# Mutating a nanobody against a helix-turn-helix regulator

The target is a helix-turn-helix transcriptional regulator from Micrococcaceae, possibly one domain of a larger protein. The site combines the face of a helix, a short strand and neighbouring loops that carry acidic side chains. The binder is a nanobody of 121 residues, numbered sequentially along the chain rather than by an antibody scheme.

Target sequence: MNRQEPEGPRFAAQDQPEQLLTRNQVAQWLNMAPKTLANLASSGRGPDYVKFPGGALRYERAVVEAWIASSRRSAA

Starting nanobody: EVQLVESGGGLVQPGGSLRLSCAASGSIFNIYFMAWYRQAPGKGRELVAGILDNGGTVYADSVKGRFTISRDNAKNTLYLQMNSLRPEDTAVYYCAFLLREGIGRGSRRYWGQGTLVTVSS

Predicted complex (target, then binder):
């Protein structure tokens, strides 16, 4: 059962264009250590993310889902 | 300057089809992810479909089997073929690109202005 905090601070209902996830949330979703996901990002092999002011990074759920799909098909 | 230009929206009868296009202005590279989002009146913006540079796709359950996303990397253009349209597909559709800024440097999100799709009032 997923025990994580809600997916970050909530925006107003009409202002939620996509679900944004922390690295820890994505790592938990993918069942890997956060350091493993960080290493994938450093090597350009993981799903990509957006950087926010202050250095926070957020993954978009759609990107992670598409990345999973492409990994299972061995690309192309 | 990156600018996304959407086209193909309009009024269509239920059961009809539309093809949306989104082209990026200028010469750009490293478009990692392209997606369509939509927002109906009084609702939040939701993903419709997305496609990675390597072809991986994602679709909302509500559009699977009816909509097909594709991209032409030579033209930096994103497409959405919408078939079997229903009144609940009525929304403003937004094109969104995610441009990679370098390995380990993250990406930057760009949004189009949106195009209205109306399926019979």
């Amino acid at each position: 059962m997923n025990r994580q905090e809600p997916e970050g601070p909530r925006f107003a209902a009409q202002d939620q264009p996509e679900q944004l996830l922390t690295r820890n949330q994505v790592a938990q979703w993918l069942n890997m250590a956060p350091k493993t996901l960080a290493n994938l990002a450093s090597s350009g092999r993981g799903p990509d993310y957006v950087k926010f002011p202050g250095g926070a990074l957020r993954y978009e759920r759609a990107v992670v889902e598409a990345w999973i799909a492409s990994s299972r098909r061995s690309a192309a | 300057e990156v600018q996304l230009v959407e086209s193909g929206g309009g009024l269509v009868q239920p059961g009809g089809s539309l093809r949306l296009s989104c082209a990026a202005s200028g010469s750009i590279f490293n478009i990692y992810f392209m997606a369509w989002y939509r927002q109906a009146p009084g609702k939040g913006r939701e993903l419709v479909a997305g496609i990675l540079d390597n072809g991986g796709t994602v679709y909302a359950d509500s559009v699977k089997g009816r909509f097909t996303i594709s991209r032409d990397n030579a033209k930096n253009t994103l497409y959405l073929q919408m078939n079997s349209l229903r009144p609940e597909d009525t929304a403003v559709y937004y094109c969104a690109f995610l441009l990679r800024e370098g390995i380990g440097r993250g990406s930057r999100r760009y949004w189009g202005q949106g195009t209205l799709v109306t399926v019979s009032s």

All structures and binding outcomes here come from computation, and none has been measured.

At the start, the binder's CDR1 and CDR2 cover the target helix around Ala62, Val63 and Ala66, while CDR3 runs beside target Asp48 and Tyr49. Each trial mutates the running best, and its mutations are carried forward only if the prediction improves.

## Trial 1: F33W, L52T, R109H

With F33W, L52T and R109H, predicted affinity falls sharply. In the running best, binder Phe33 and Leu52 cover target Ala62, Val63, Ala66 and Trp67, and binder Arg109 forms a salt bridge with target Glu60. The variant cannot be placed reliably, perhaps because both the hydrophobic fit and the charge pair are disturbed.

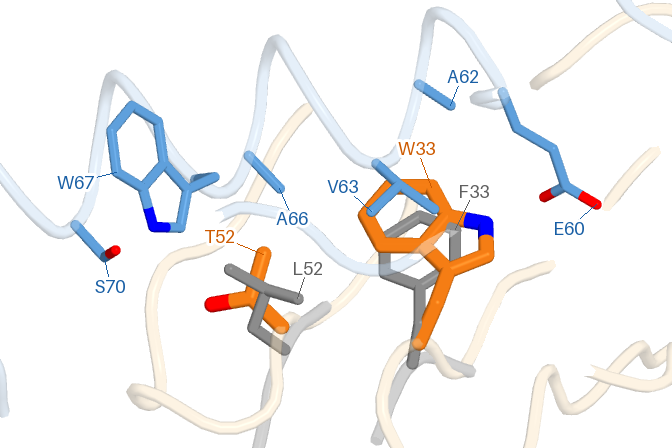
F33W and L52T overlaid on the earlier pose near target Val63, Ala66 and Trp67, with old side chains gray, new ones orange and target residues blue. Throughout, dashed lines are the polar contacts of just the one model drawn; the text counts only contacts that most of the models share.

## Trial 2: F33E, N54Q, S107V

When F33E, N54Q and S107V are introduced, the modelled complex is much weaker, and its geometry is uncertain. Glutamate brings charge to a position facing nonpolar residues. Valine lacks the hydroxyl that links binder Ser107 to target Asp48, and glutamine lengthens the side chain that hydrogen-bonds to target Ser70. Any of these could contribute.

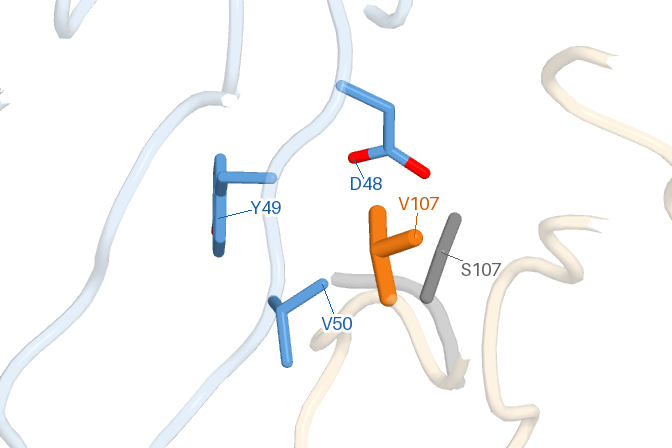
S107V overlaid on the earlier pose near target Asp48, Tyr49 and Val50.

## Trial 3: L98I, S107G

The binder with L98I and S107G is predicted to be comparable to the running best, which is retained. The pose shifts, and binder Ile98 rests against target Val50 and Glu60, which leucine only grazed. Binder Gly107 gives up the bond to target Asp48 but pairs its backbone with target Tyr49 and Lys51, and the backbone of binder Arg105 also bonds to that lysine. Gains and losses may cancel.

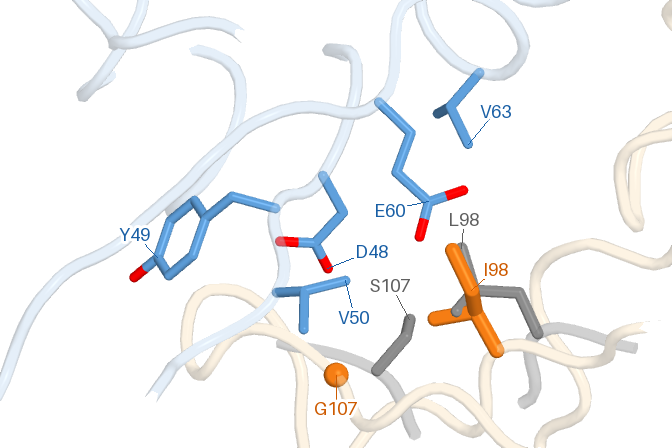
S107G and L98I beside target Asp48, Tyr49, Val50 and Glu60.

## Trial 4: G56I, R100H, G106N

With G56I, R100H and G106N, computed affinity drops steeply and no dependable pose emerges. Histidine, shorter and mostly neutral, is a poor substitute in the salt bridge from binder Arg100 to target Asp48. Both glycines lie close to the target, where added side chains may not fit.

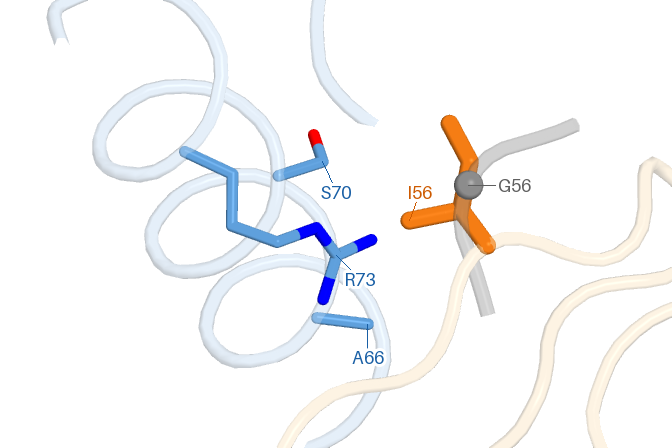
G56I beside target Ala66, Ser70 and Arg73.

## Trial 5: G56Y, T57I, S107T

When G56Y, T57I and S107T are introduced, the predicted complex is far weaker, with no settled arrangement. Binder positions 56 and 57, which only brushed the target helix, become bulkier. Threonine keeps a hydroxyl at 107, but its branch may hinder backbone pairing with target Tyr49.

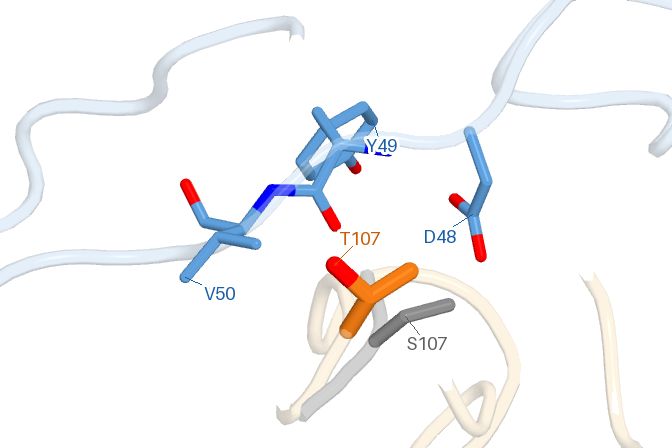
S107T overlaid on the earlier pose near target Asp48, Tyr49 and Val50.

## Trial 6: L98F, G104N

The binder with L98F and G104N is a weaker predicted hit than the running best. Binder Gly104 had a backbone hydrogen bond to target Tyr49, and binder Leu98 lay at the edge of target Val50, Glu60 and Val63. A ring at 98 may crowd that space, though the pose is too uncertain to tell.

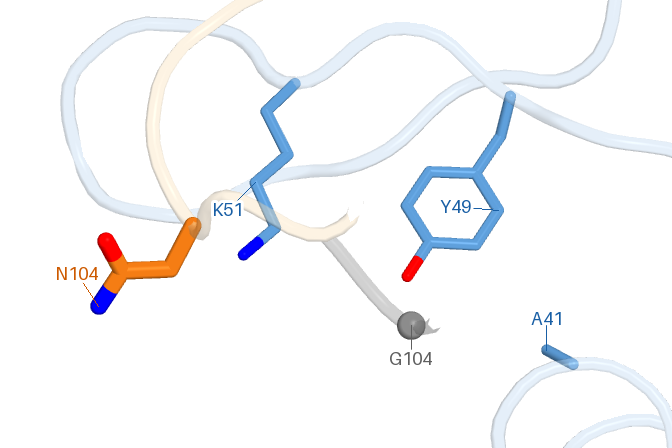
G104N overlaid on the earlier pose near target Ala41, Tyr49 and Lys51.

## Trial 7: N54M, R109N

With N54M and R109N, predicted affinity falls. Binder Met54 makes no lasting contact where asparagine bonded to target Ser70. Binder Asn109 still reaches target Glu60, but with a neutral hydrogen bond in place of a salt bridge, so lost charge attraction is a plausible cost.

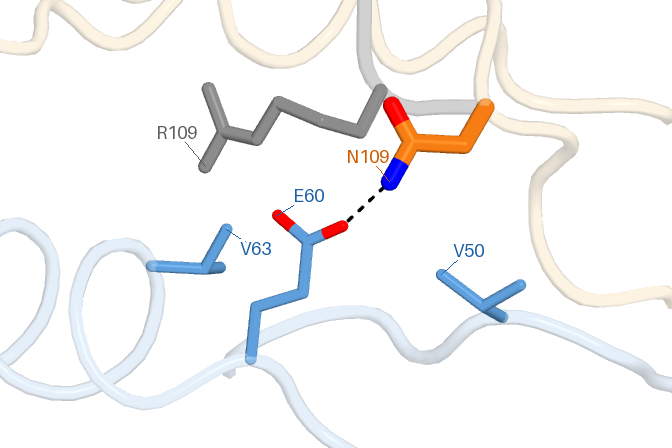
R109N beside target Val50, Glu60 and Val63.

## Trial 8: R105V, R109K

When R105V and R109K are introduced, the modelled complex is tighter, and this becomes the running best. Binder Lys109 keeps the salt bridge to target Glu60 and also lies snugly against it. Binder Val105, like the arginine before it, only skims target Tyr49 and Lys51, but removing a positive charge near that lysine may help. Binder Tyr37 loses contact with target Glu18.

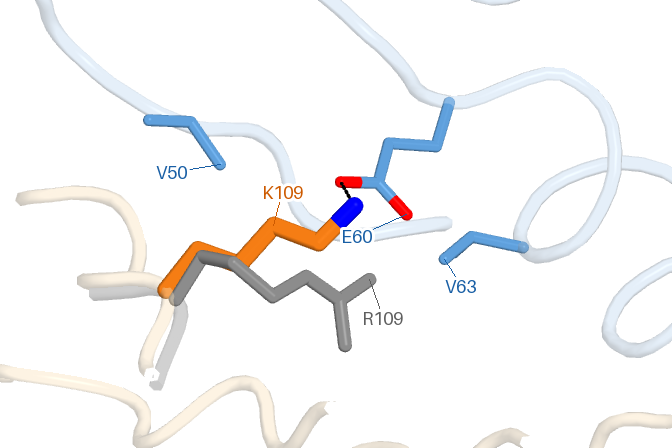
R109K beside target Val50, Glu60 and Val63.

## Trial 9: N54T, G56F, T57P

The binder with N54T, G56F and T57P is a weaker hit in the prediction. Binder Phe56 gains contact with target Ala69, Ser70 and Arg73, but positions 54 and 57 disengage. The pose shifts, breaking the contacts of binder Tyr32 with the target Asp48 backbone, binder Leu52 with target Trp67, and binder Val58 with target Ala62. The new packing seems to cost more than it adds.

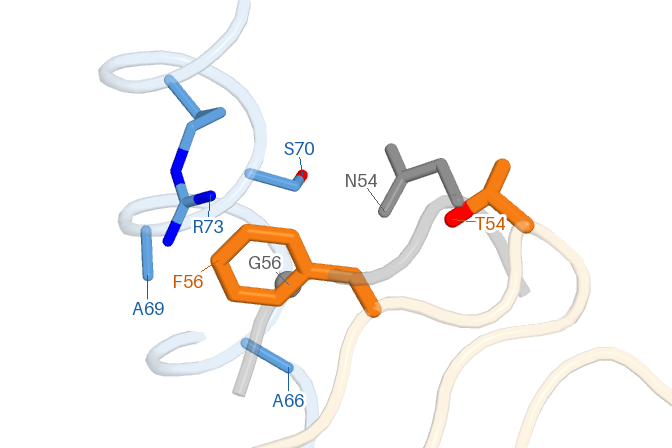
G56F and N54T beside target Ala69, Ser70 and Arg73.

## Trial 10: L98Y, R100E, V105I

With L98Y, R100E and V105I, expected affinity falls a long way, and the binder finds no convincing position. Glutamate at 100 would face target Asp48, turning attraction into likely repulsion. The larger side chains at 98 and 105 may add to the loss.

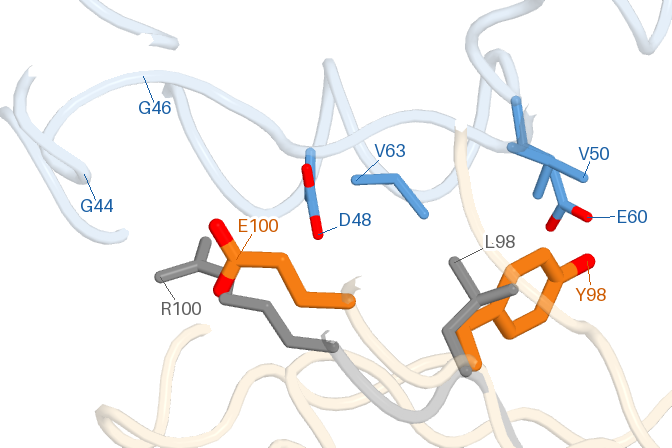
L98Y and R100E overlaid on the earlier pose near target Asp48, Val50 and Glu60.

## Trial 11: G55Y, T57W, V58T

When G55Y, T57W and V58T are introduced, the predicted complex is tighter, and all three are carried forward. Binder Tyr55, at a previously unengaged position, covers target Ser70, Arg73 and Ser74, and its backbone bonds to that arginine. Binder Trp57 also lies against target Arg73; aromatic rings suit arginine's flat, charged end.

Binder Thr58 is similar in shape to valine but adds a hydrogen bond to target Glu65. Binder Asp53 takes over from Asn54 in bonding to target Ser70. The gain may be shared among these changes.

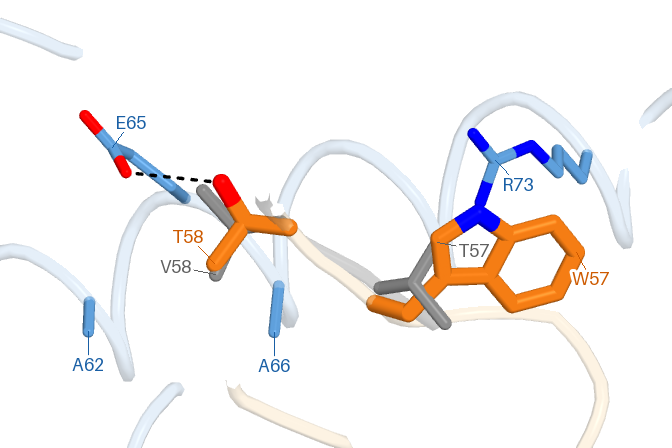
V58T and T57W beside target Ala62, Glu65 and Arg73.

## Trial 12: I28V, N54D, G104D

The binder with I28V, N54D and G104D is a stronger predicted hit and becomes the running best. Binder Asp104 keeps its backbone bond to target Tyr49, adds another hydrogen bond to it, nestles against target Ala41 and Ser42, and forms a salt bridge with target Arg23. The backbone of binder Val105 now bonds to target Tyr49 too, while contacts with target Ala62 (from Thr58) and Ser43 lapse.

Positions 28 and 54 have no stable target contact before or after, so G104D is the likeliest contributor, although it is not tested alone.

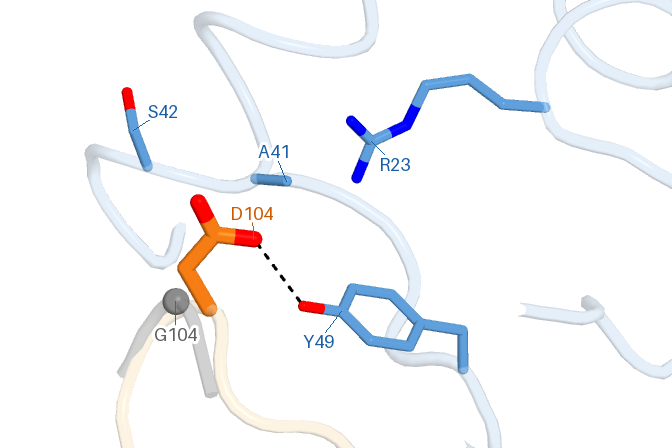
G104D beside target Arg23, Ala41, Ser42 and Tyr49.

## Trial 13: V105E, S107K, K109H

With V105E, S107K and K109H, modelled affinity falls greatly. Binder positions 105 and 107 lose their bonds to target Tyr49 and Asp48, and binder His109 offers target Glu60 only a hydrogen bond. In the shifted pose, binder Arg108 engages target Asp48 and Tyr49, but the salt bridges of binder Arg100 and Asp104 are gone. CDR3 appears to have slipped out of alignment.

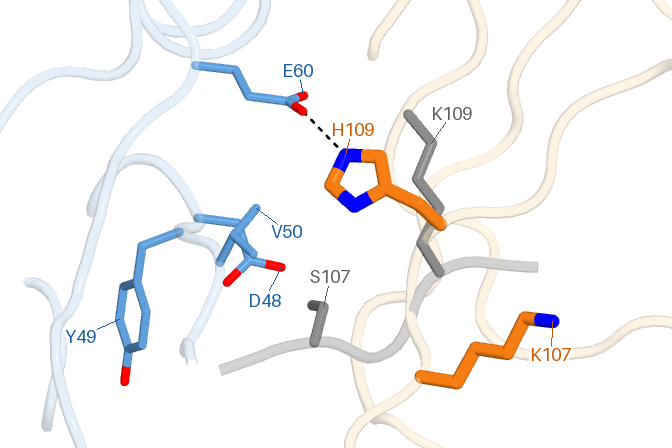
K109H and S107K beside target Asp48, Tyr49 and Glu60.

## Trial 14: R100H, D104W, G106Y

When R100H, D104W and G106Y are introduced, the computed complex is much weaker and has no trustworthy pose. The binder gives up its charged partners for target Asp48 and Arg23, and large rings may overfill the space beside target Tyr49.

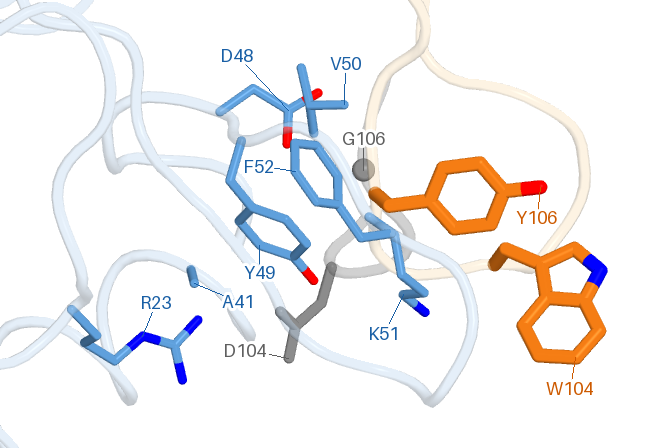
D104W and G106Y overlaid on the earlier pose near target Arg23, Asp48 and Tyr49.

## Trial 15: Y55L, G56I, S107V

The binder with Y55L, G56I and S107V is a far weaker predicted hit, with its placement unresolved. It lacks both the ring beside target Arg73 and the hydroxyl for target Asp48. G56I and S107V have each appeared in an earlier losing combination, which casts suspicion on both without isolating either.

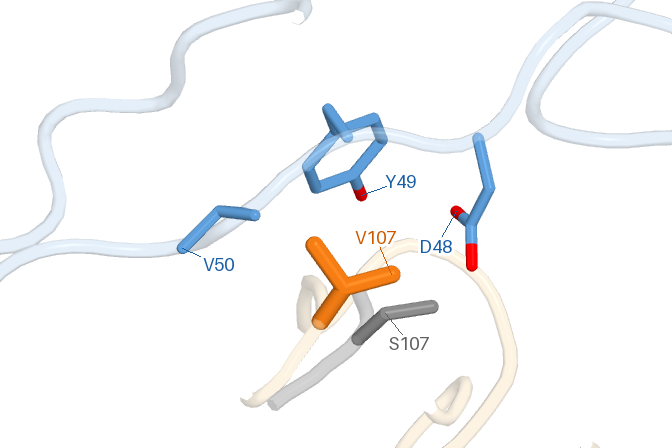
S107V overlaid on the earlier pose near target Asp48, Tyr49 and Val50.

## Trial 16: W57Q, Y59H, V105W

With W57Q, Y59H and V105W, predicted affinity falls heavily. Binder Gln57 no longer covers target Arg73, and position 59 stays out of contact. Binder Trp105 meets target Gly44 but loses the backbone bond to target Tyr49. The pose shifts and binder Tyr55 leaves the target helix, suggesting that contacts across the interface depend on one another.

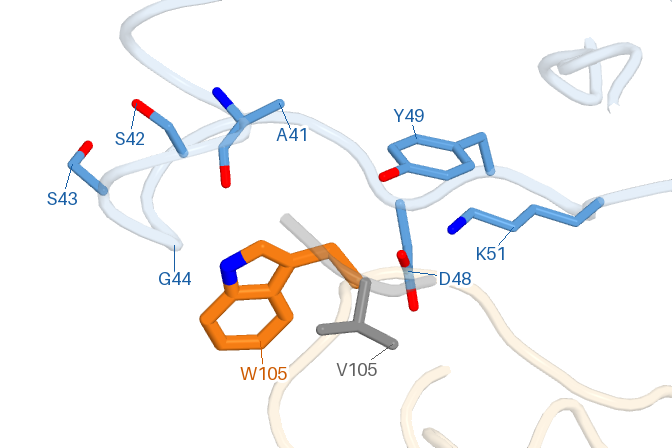
V105W beside target Gly44, Tyr49 and Lys51.

## Trial 17: F33W, G56K, S107Y

When F33W, G56K and S107Y are introduced, the modelled complex is far weaker and poorly defined. All three enlarge binder residues that already lie against or near the target, so crowding is plausible. Lysine also brings positive charge near target Arg73.

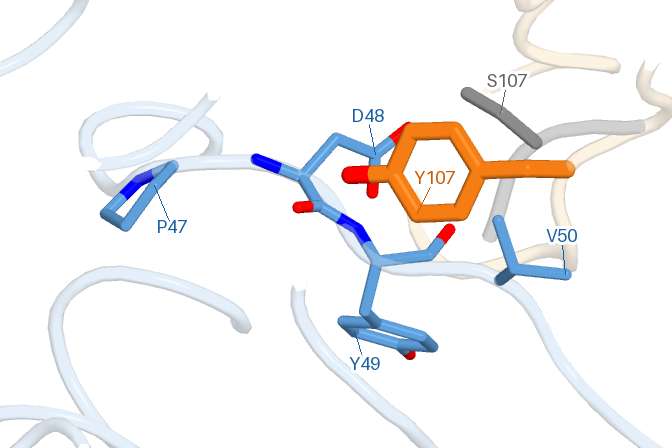
S107Y overlaid on the earlier pose near target Pro47, Asp48 and Tyr49.

## Trial 18: G56S, L98I, V105T

The binder with G56S, L98I and V105T is predicted to be a much weaker hit, without a reliable pose. The old contacts, binder Leu98 with target Glu60 and the Val105 backbone with target Tyr49, do not explain so large a loss from such modest changes. L98I was tolerated alongside S107G, so the loop may need glycine's flexibility at 56.

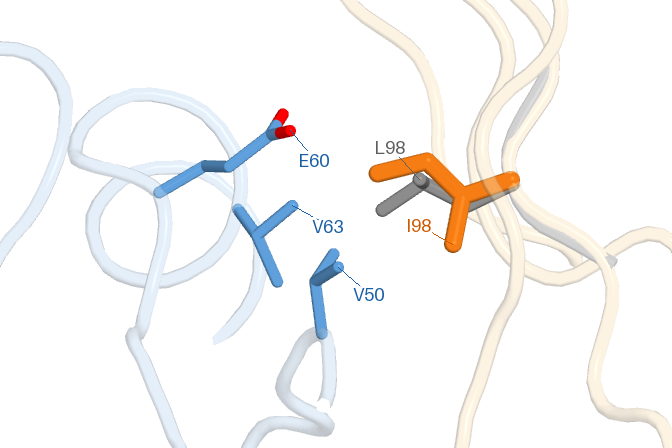
L98I overlaid on the earlier pose near target Val50, Glu60 and Val63.

## Trial 19: L52F, G106L

With L52F and G106L, computed affinity drops sharply, and the binder's position is left in doubt. Phenylalanine may be too large where binder Leu52 fits against target Ala66 and Trp67. Leucine at 106 may obstruct the close approach of CDR3 to target Asp48 and Tyr49.

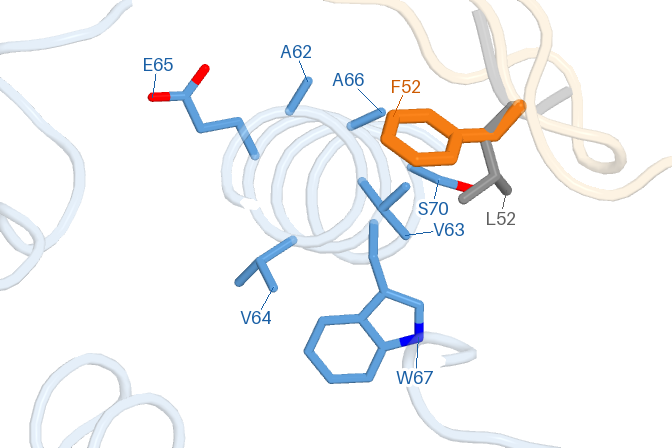
L52F overlaid on the earlier pose near target Val63, Ala66 and Trp67.

## The final design

The best design overall comes from trial 12 and carries I28V, N54D, G55Y, T57W, V58T, G104D, R105V and R109K. It is predicted to bind far better than the starting nanobody, with moderate confidence in the modelled interface.

Final nanobody: EVQLVESGGGLVQPGGSLRLSCAASGSVFNIYFMAWYRQAPGKGRELVAGILDDYGWTYADSVKGRFTISRDNAKNTLYLQMNSLRPEDTAVYYCAFLLREGIDVGSRKYWGQGTLVTVSS

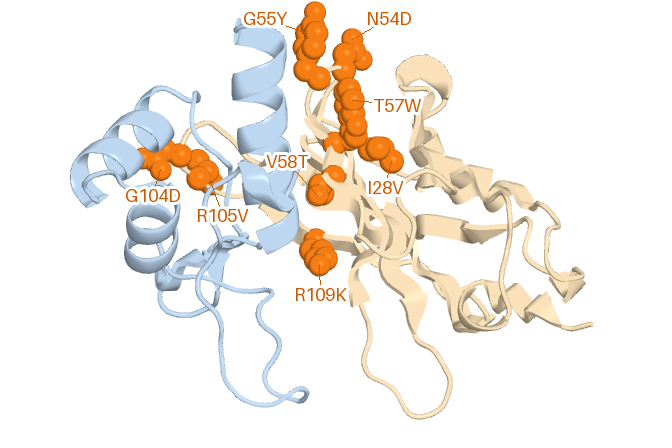
The whole final complex, with the target pale blue, the binder pale orange and side chains that differ from the start as orange spheres.

## What the target wants from a binder

Along the target helix, the predictions favor a close hydrophobic fit, with binder Tyr32, Phe33, Leu47 and Leu52 covering target Ala62, Val63, Ala66 and Trp67. They favor aromatic rings at binder positions 55 and 57 around target Arg73, and short polar side chains at 53 and 58 for target Ser70 and Glu65.

In CDR3, they favor complementary charges: binder Arg100 for target Asp48, Asp104 for target Arg23, and Lys109 for target Glu60. Binder positions 104, 105 and 107 hold target Tyr49 through backbone hydrogen bonds, with valine serving at 105 and a small residue, serine or possibly glycine, at 107.

The predictions argue against removing those charges, replacing binder Gly56 or Gly106, changing Phe33 or Leu52, and placing rings at 98 or anything larger than serine at 107. Because every trial combines mutations, these preferences are inferences from patterns rather than isolated effects.